A tyrosine sits at the heart of this binding site, on a helix of the SEC7 domain of Saccharomyces cerevisiae SEC7, an ADP-ribosylation factor guanine nucleotide-exchange factor. Nonpolar side chains surround it, with acidic ones farther out.

Target sequence: LKLRKTALSECIAIFNNKPKKAIPVLIKKGFLKDDSPISIAKWLLETEGLDMAAVGDYLGEGDDKNIAIMHAFVDEFDFTGMSIVDALRSFLQSFRLPGEGQKIDRFMLKFAERFVDQNPGVFSKADTAYVLSYSLIMLNTDLHSSQIKNKMSLQEFLENNEGIDNGRDLPRDFLEGLFNEIANNEI

Starting minibinder, 66 residues in three helices: MSEDEKRRRFIRLFMRYLKENLGKLPFLFDALDEVLEEEGGEIDDPEEVFERALELADERAEEAEQ

Predicted starting complex, target first:
């Protein structure tokens, strides 16, 4: 048991430095059943001590294998009955969003698809959730950064979201609720 | 223009593009990274940076389709 904890810690260290090299070692040591996307995704979700930036960079890579792993990773979340703000909060606590725009966009597309699939009737389509999610992330950073003195107003947030629900506006009270939810609790 | 005002204009321009041009965002992000790298990472005129990035994104989207 002590030997097995040491083996896992060594695998975590490998992953945090060179994620792809860790996968064969994890299989050899019995921490992964196989290298299937679902096996890797579950390991990433369940394992404490992973570097959240390494997880985000690994999941965000554009290779077909990594995209499949990222999709399996997102598909493990249950957003049913959550507000989109709570869903984003839950999602973004499991990894650090990478800085490259194309990587961010892959995450945002899959998140929006998963959210809409689990919450039918909230938005007209996944595109609405996708656009709204970007505006919410930008709002969160603007409202909670100590480097920003002139904060985004509710009116500016509403304007950024005009027409996103299949050419129509989402209800004003709904958007105001999301604004206040973030203003009171940073994601 | 203050840094807060520059940031706010960039957000508005980004959200407008996003709403009007679903499917082209990867080209825009790639183009923005290139334009910002050329400018040393500092944005003096967000509209000019954005317009240059749009031109690059459109050009690359067309090249990929050919």
């Amino acid at each position: 048991l002590k030997l097995r904890k040491t083996a896992l810690s060594e695998c975590i260290a490998i992953f945090n430095n060179k994620p792809k090299k860790a996968i064969p070692v994890l299989i050899k040591k019995g921490f992964l059943k196989d290298d299937s996307p679902i096996s890797i995704a579950k390991w990433l979700l369940e394992t404490e001590g992973l570097d959240m930036a390494a997880v985000g960079d690994y999941l965000g890579e554009g290779d077909d294998k990594n995209i499949a792993i990222m999709h399996a990773f997102v598909d493990e979340f249950d957003f049913t009955g959550m507000s989109i703000v709570d869903a984003l909060r839950s999602f973004l606590q499991s990894f650090r969003l990478p800085g490259e725009g194309q990587k961010i966009d892959r995450f945002m597309l899959k998140f929006a698809e998963r959210f809409v699939d689990q919450n039918p009737g909230v938005f007209s389509k996944a595109d609405t959730a996708y656009v709204l999610s970007y505006s919410l992330i930008m709002l969160n950073t603007d409202l909670h950064s100590s480097q920003i003195k002139n904060k985004m107003s509710l009116q500016e947030f509403l304007e950024n979201n005009e027409g996103i629900d299949n050419g129509r506006d989402l209800p004003r009270d709904f958007l105001e609720g999301l604004f206040n939810e973030i203003a009171n609790n940073e994601i | 223009m203050s840094e807060d005002e520059k940031r706010r204009r960039f957000i508005r321009l980004f959200m407008r593009y996003l709403k009007e041009n679903l499917g082209k965002l990867p080209f825009l992000f790639d183009a923005l990274d290139e334009v910002l790298e050329e400018e040393g990472g500092e944005i003096d005129d967000p509209e000019e940076v954005f317009e240059r990035a749009l031109e690059l994104a459109d050009e690359r989207a067309e090249e990929a389709e050919q």

That tyrosine is the target's Y134, initially touched by binder F14, L18 and L25. All structures and binding outcomes here are computational estimates, and none has been measured. Each round makes replacements in the best design so far and is compared with it.

## Round 1

What comes of L25→A + R52→E, when binder L25 rests against target D105 and Y134, and R52 lies outside the interface?

Predicted binding is essentially unchanged, so the starting design stays. A25 only grazes target D105 and Y130, suggesting that leucine's bulk is dispensable here.

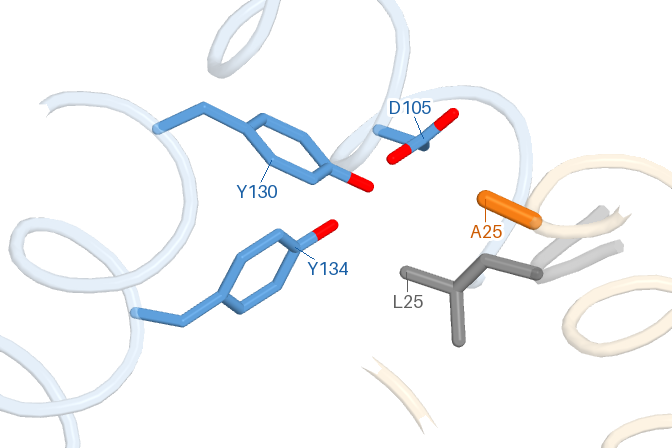
L25→A beside target D105, Y130 and Y134, with the old side chain gray, the new one orange and target residues blue. Each close-up shows one of several predicted models, with close polar atoms joined by dashes; the discussion ignores those that don't recur across predictions.

## Round 2

Binder L18 meets target Y130, V131 and Y134, while P26 touches target Q102. How does L18→I + P26→G fare?

Predicted affinity decreases. I18 keeps the same partners, but G26 only skims the target, and binder F29 leaves target G101. Flexible glycine may loosen the start of helix 2 in this setting.

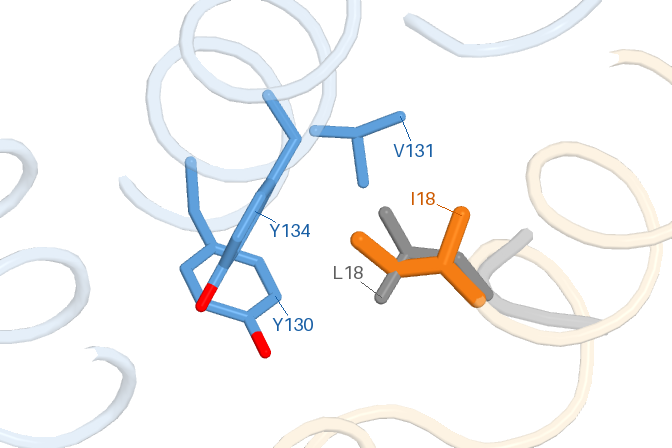
L18→I beside target Y130, V131 and Y134.

## Round 3

Neither D33 in binder helix 2 nor A61 in helix 3 steadily touches the target. What does D33→A + A61→I do?

Predicted binding is improved, and both replacements are carried forward. Neither new residue engages the target, so the contacts do not explain the gain.

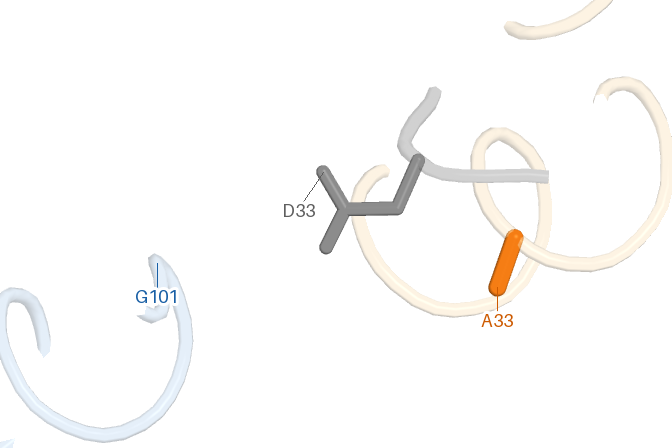
D33→A with target G101.

## Round 4

Binder P26 now brushes target D105, and F29 lies against target G101 and Q102. What follows from P26→G + F29→L?

The result is a poorer predicted binder. L29 reaches target G101 and I104, while G26 makes only glancing contact and binder D30 loses its hydrogen bond to target Q102. The aromatic ring may help seat helix 2, though its effect is not isolated.

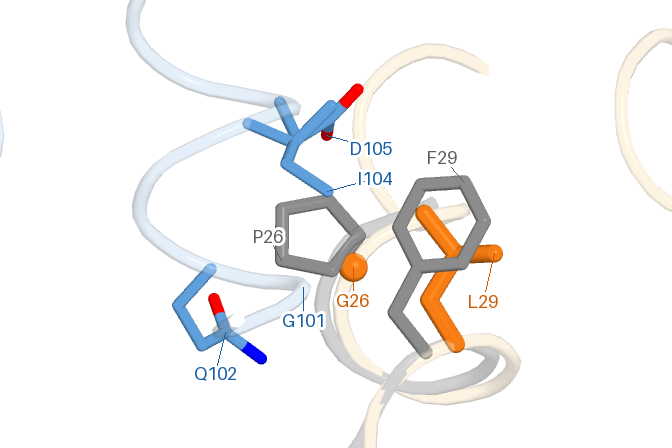
P26→G + F29→L near target G101, Q102, I104 and D105, with the old binder laid onto the new pose.

## Round 5

In binder helix 1, F14 contacts target Y134 and M138, and M15 contacts target S135, M138 and N160. What happens with F14→N + M15→L?

The predicted loss is large. N14 retains only target Y134, and L15 meets Y134, S135 and N160, so neither covers M138. Polar asparagine is probably a poor substitute for phenylalanine on this nonpolar patch.

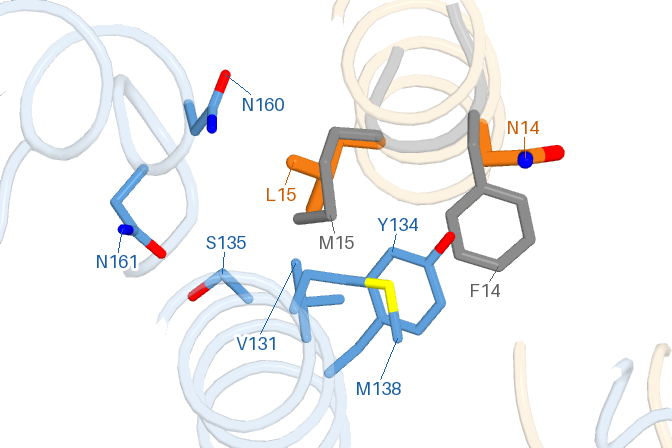
F14→N + M15→L among target Y134, S135, M138 and N160.

## Round 6

How does L22→P + L32→I turn out, given that binder loop residue L22 touches target D127 and Y130, while L32 has no steady target partner?

This design is predicted to bind more weakly. P22 keeps target D127 but loses Y130, and I32 stays off the interface. The pair may shift the loop, with either replacement responsible.

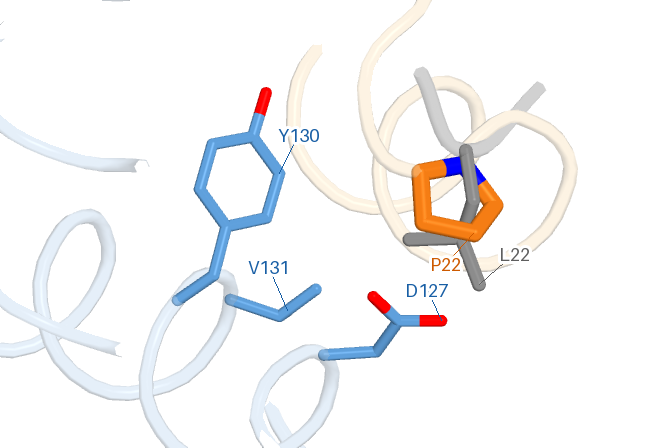
L22→P beside target D127, Y130 and V131.

## Round 7

Binder R7 forms a salt bridge with target D142 and touches I148. Binder R12 grazes target N160, and L18 covers target Y130, V131 and Y134. What about R7→N + R12→A + L18→A?

Predicted binding is reduced. N7 hydrogen-bonds to target D142, A12 still grazes N160, and A18 scarcely reaches V131. Lost positive charge and lost nonpolar coverage could both contribute.

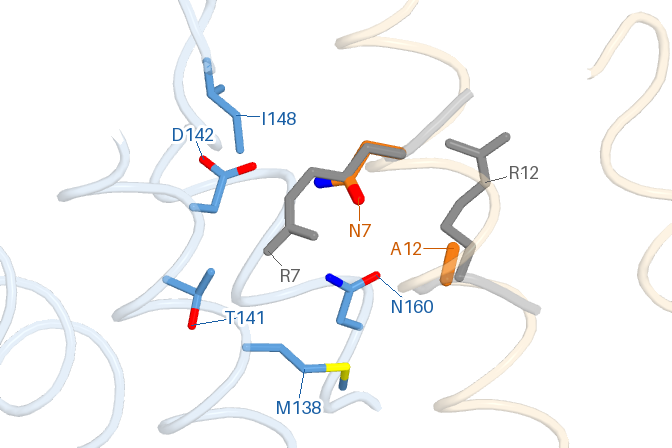
R7→N + R12→A with target M138, T141, D142, I148 and N160.

## Round 8

Binder R12 skims target N160, L22 meets target D127 and Y130, and L25 meets target D105 and Y134. Where does R12→S + L22→P + L25→A lead?

Predicted affinity probably decreases, and the round 3 design stays. All three new residues touch the target only lightly, so trimming them together may leave too little contact.

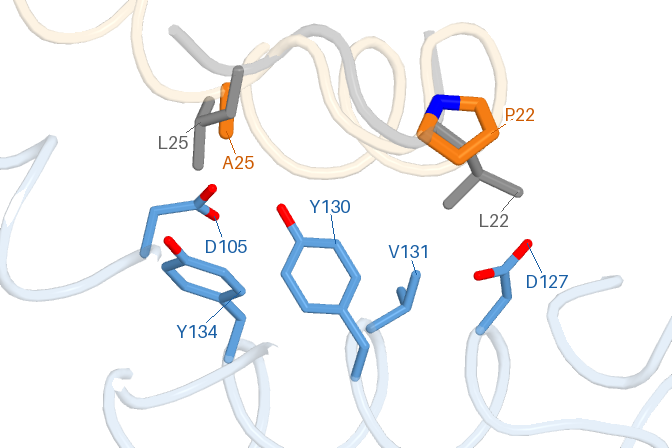
L22→P + L25→A near target D105, D127, Y130 and Y134.

## Round 9

What is the effect of I11→W + F29→T, where binder I11 nestles against target M138 and M152, and F29 against target G101 and Q102?

Predicted binding is sharply reduced. W11 meets both methionines, but binder D4 loses its packing against target I148 and N150, hinting that the bulky ring displaces helix 1. The smaller T29 keeps only target G101, which may add to the cost.

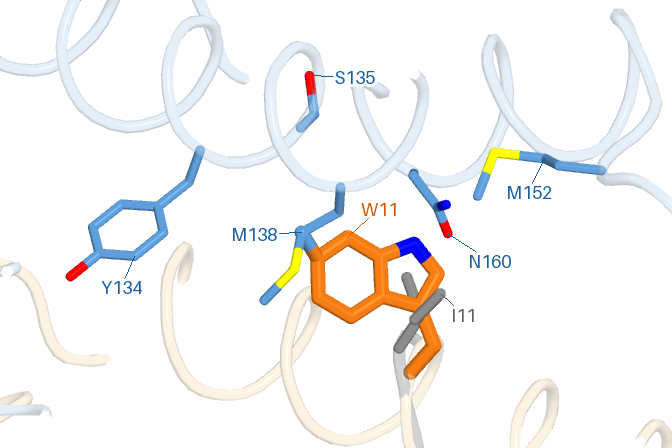
I11→W among target Y134, M138 and M152.

## Round 10

Binder L22 leans on target D127 and Y130, while L28 in helix 2 makes no lasting target contact. How does L22→P + L28→I do?

Predicted affinity increases, and both replacements are kept. P22 holds both partners, and the backbone of binder G23 gains a hydrogen bond to target Y130. I28 stays off the target. Given round 6, proline's fit in this loop seems to depend on the accompanying change in helix 2.

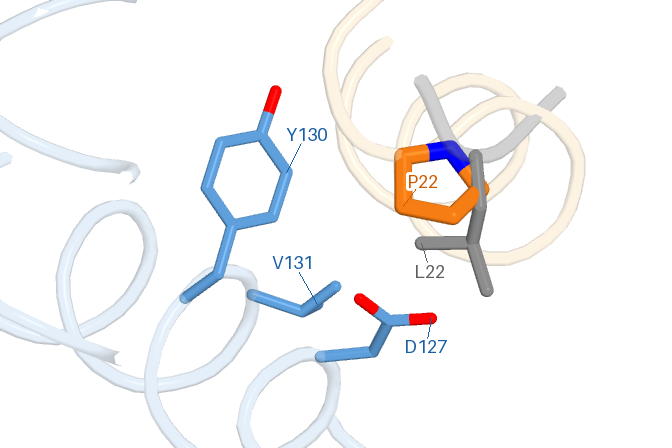
L22→P with target D127, Y130 and V131.

## Round 11

Binder R7 now rests on target I148, and P22 on target D127 and Y130. What does R7→E + P22→L bring?

It brings a large predicted loss. L22 keeps the loop's partners, but E7 has no steady target contact. Repulsion between glutamate and target D142 is plausible, although removing the proline may also matter.

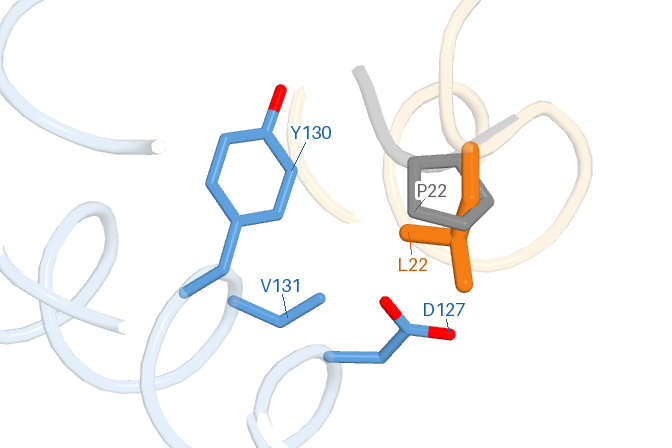
P22→L beside target D127, Y130 and V131.

## Round 12

Binder R7 touches target I148, R12 now forms a salt bridge with target E159, and L18 meets target Y130 and Y134. How does R7→Q + R12→A + L18→I compare?

It is a much poorer predicted binder. Q7 retains target I148 and I18 adds V131, but A12 cannot form the salt bridge, and binder R8 loses hold of target K151. Removing two positive charges near an acidic surface may be the cause.

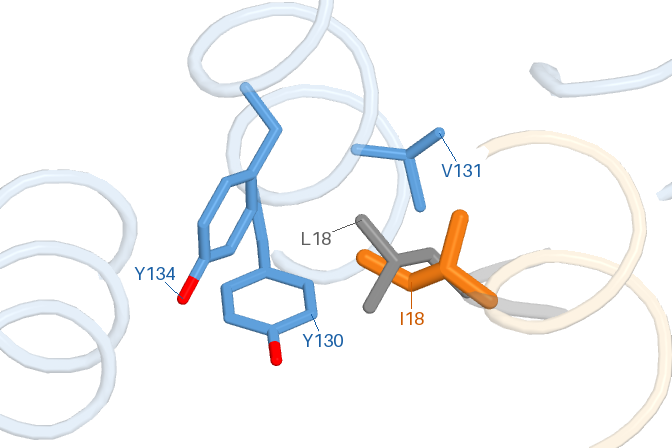
L18→I with target Y130, V131 and Y134.

## Round 13

Binder F14 contacts target M138. Binder L25 and P26 share target G101 and D105, and reach Y134 and Q102 respectively. What results from F14→I + L25→W + P26→N?

Predicted affinity decreases steeply. I14 loses steady contact, W25 moves to target L109, D127 and Y130, and N26 only brushes D105. Position 25 also loses its backbone hydrogen bond to target D105. Both a gap at 14 and crowding at 25 are plausible causes.

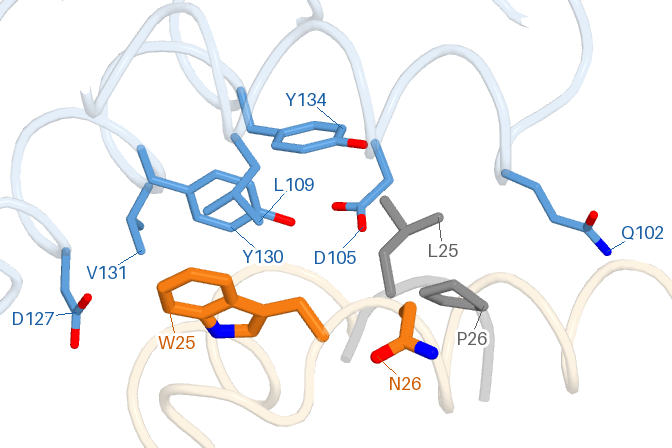
L25→W + P26→N among target Q102, D105, L109, D127 and Y130.

## Round 14

Binder L18 meets target Y130 and Y134, L25 meets target G101, D105 and Y134, and D58 lies off the interface. What happens with L18→I + L25→A + D58→R?

The design is predicted to bind more tightly, and all three are carried forward. I18 contacts target Y130 and V131, A25 contacts D105 and Y134, and R58 has no target partner. Binder F14 and F29 now reach target Y134, perhaps because alanine leaves room, but no single replacement can take the credit.

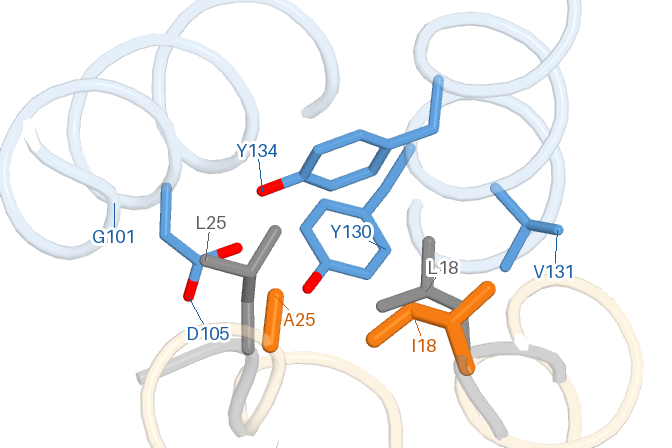
L18→I + L25→A near target D105, Y130, V131 and Y134.

## Round 15

Binder R12 pairs with target E159, M15 touches target S135 and N160, and P26 touches target Q102 and D105. Where does R12→S + M15→L + P26→G lead?

There is a predicted gain, and all three are kept. S12 gives up the salt bridge, but L15 adds target Y134 and M138. Backbone hydrogen bonds link binder G26 to target D105 and binder A25 to target Y130. Unlike in rounds 2 and 4, glycine follows a small alanine, which may allow a closer approach. Unlike in round 5, L15 has F14 beside it.

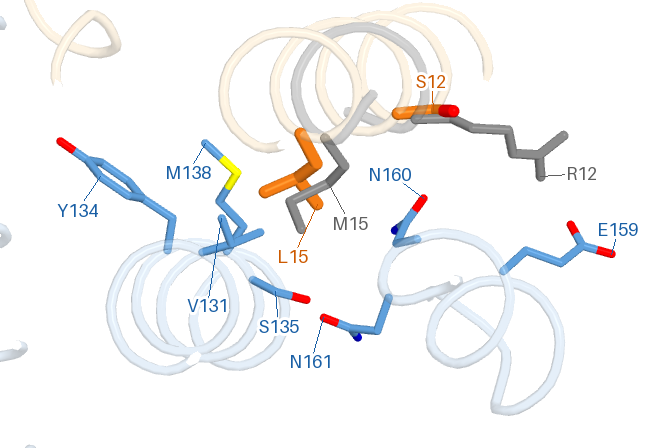
R12→S + M15→L among target Y134, S135, M138, E159 and N160.

## Round 16

What does S2→T + L56→I do, with S2 near the binder's N terminus and L56 in helix 3, both lacking steady target contact?

Predicted binding is about the same, and neither is kept. Both conservative replacements remain off the interface.

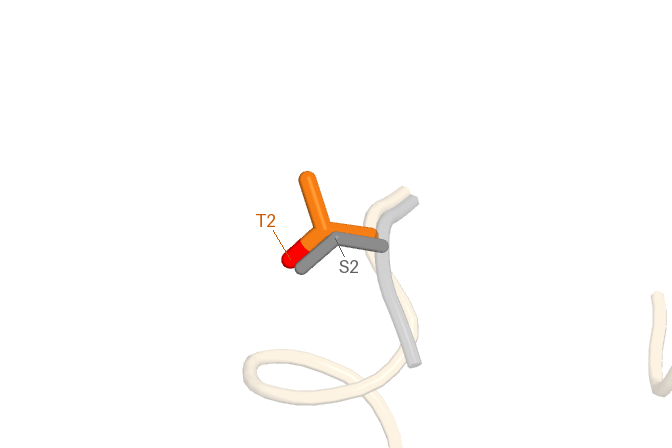
S2→T, with no target residue close enough to draw.

## What the predictions favor

The best design overall comes from round 15 and is a far better predicted binder than the start, with a confidently modelled interface. It carries R12→S + M15→L + L18→I + L22→P + L25→A + P26→G + L28→I + D33→A + D58→R + A61→I.

Final sequence: MSEDEKRRRFISLFLRYIKENPGKAGFIFDALAEVLEEEGGEIDDPEEVFERALELARERIEEAEQ

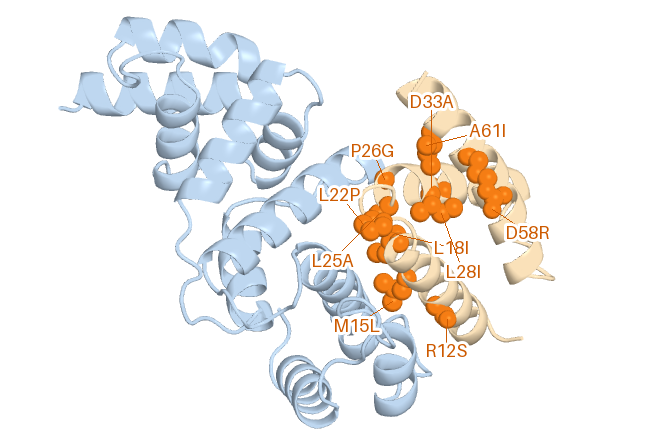
The final complex, with the target pale blue, the binder pale orange and side chains that differ from the start as orange spheres.

The predictions favor a nonpolar face on binder helix 1, with aromatic F14 and medium-sized I11, L15 and I18 covering target Y130, V131, Y134, M138 and M152. Charged residues flank it. Binder R7 lies against target I148, R8 forms salt bridges with target D142 and E156, and binder D4 and K19 hydrogen-bond to the target backbone. Of these four, only R7 is tested by replacement.

Beyond that helix, they favor P22 together with I28, then small residues at 25 and 26 whose backbones bond to target D105. Binder F29 and D30 sit against target G101.

Changes to avoid, according to the predictions, are removing R7, F14 or F29, placing tryptophan at 11 or 25, and shrinking 18 to alanine. Each warning comes from combined replacements, and context matters: L15, I18, P22, A25 and G26 all appear in both poorer and better predicted binders.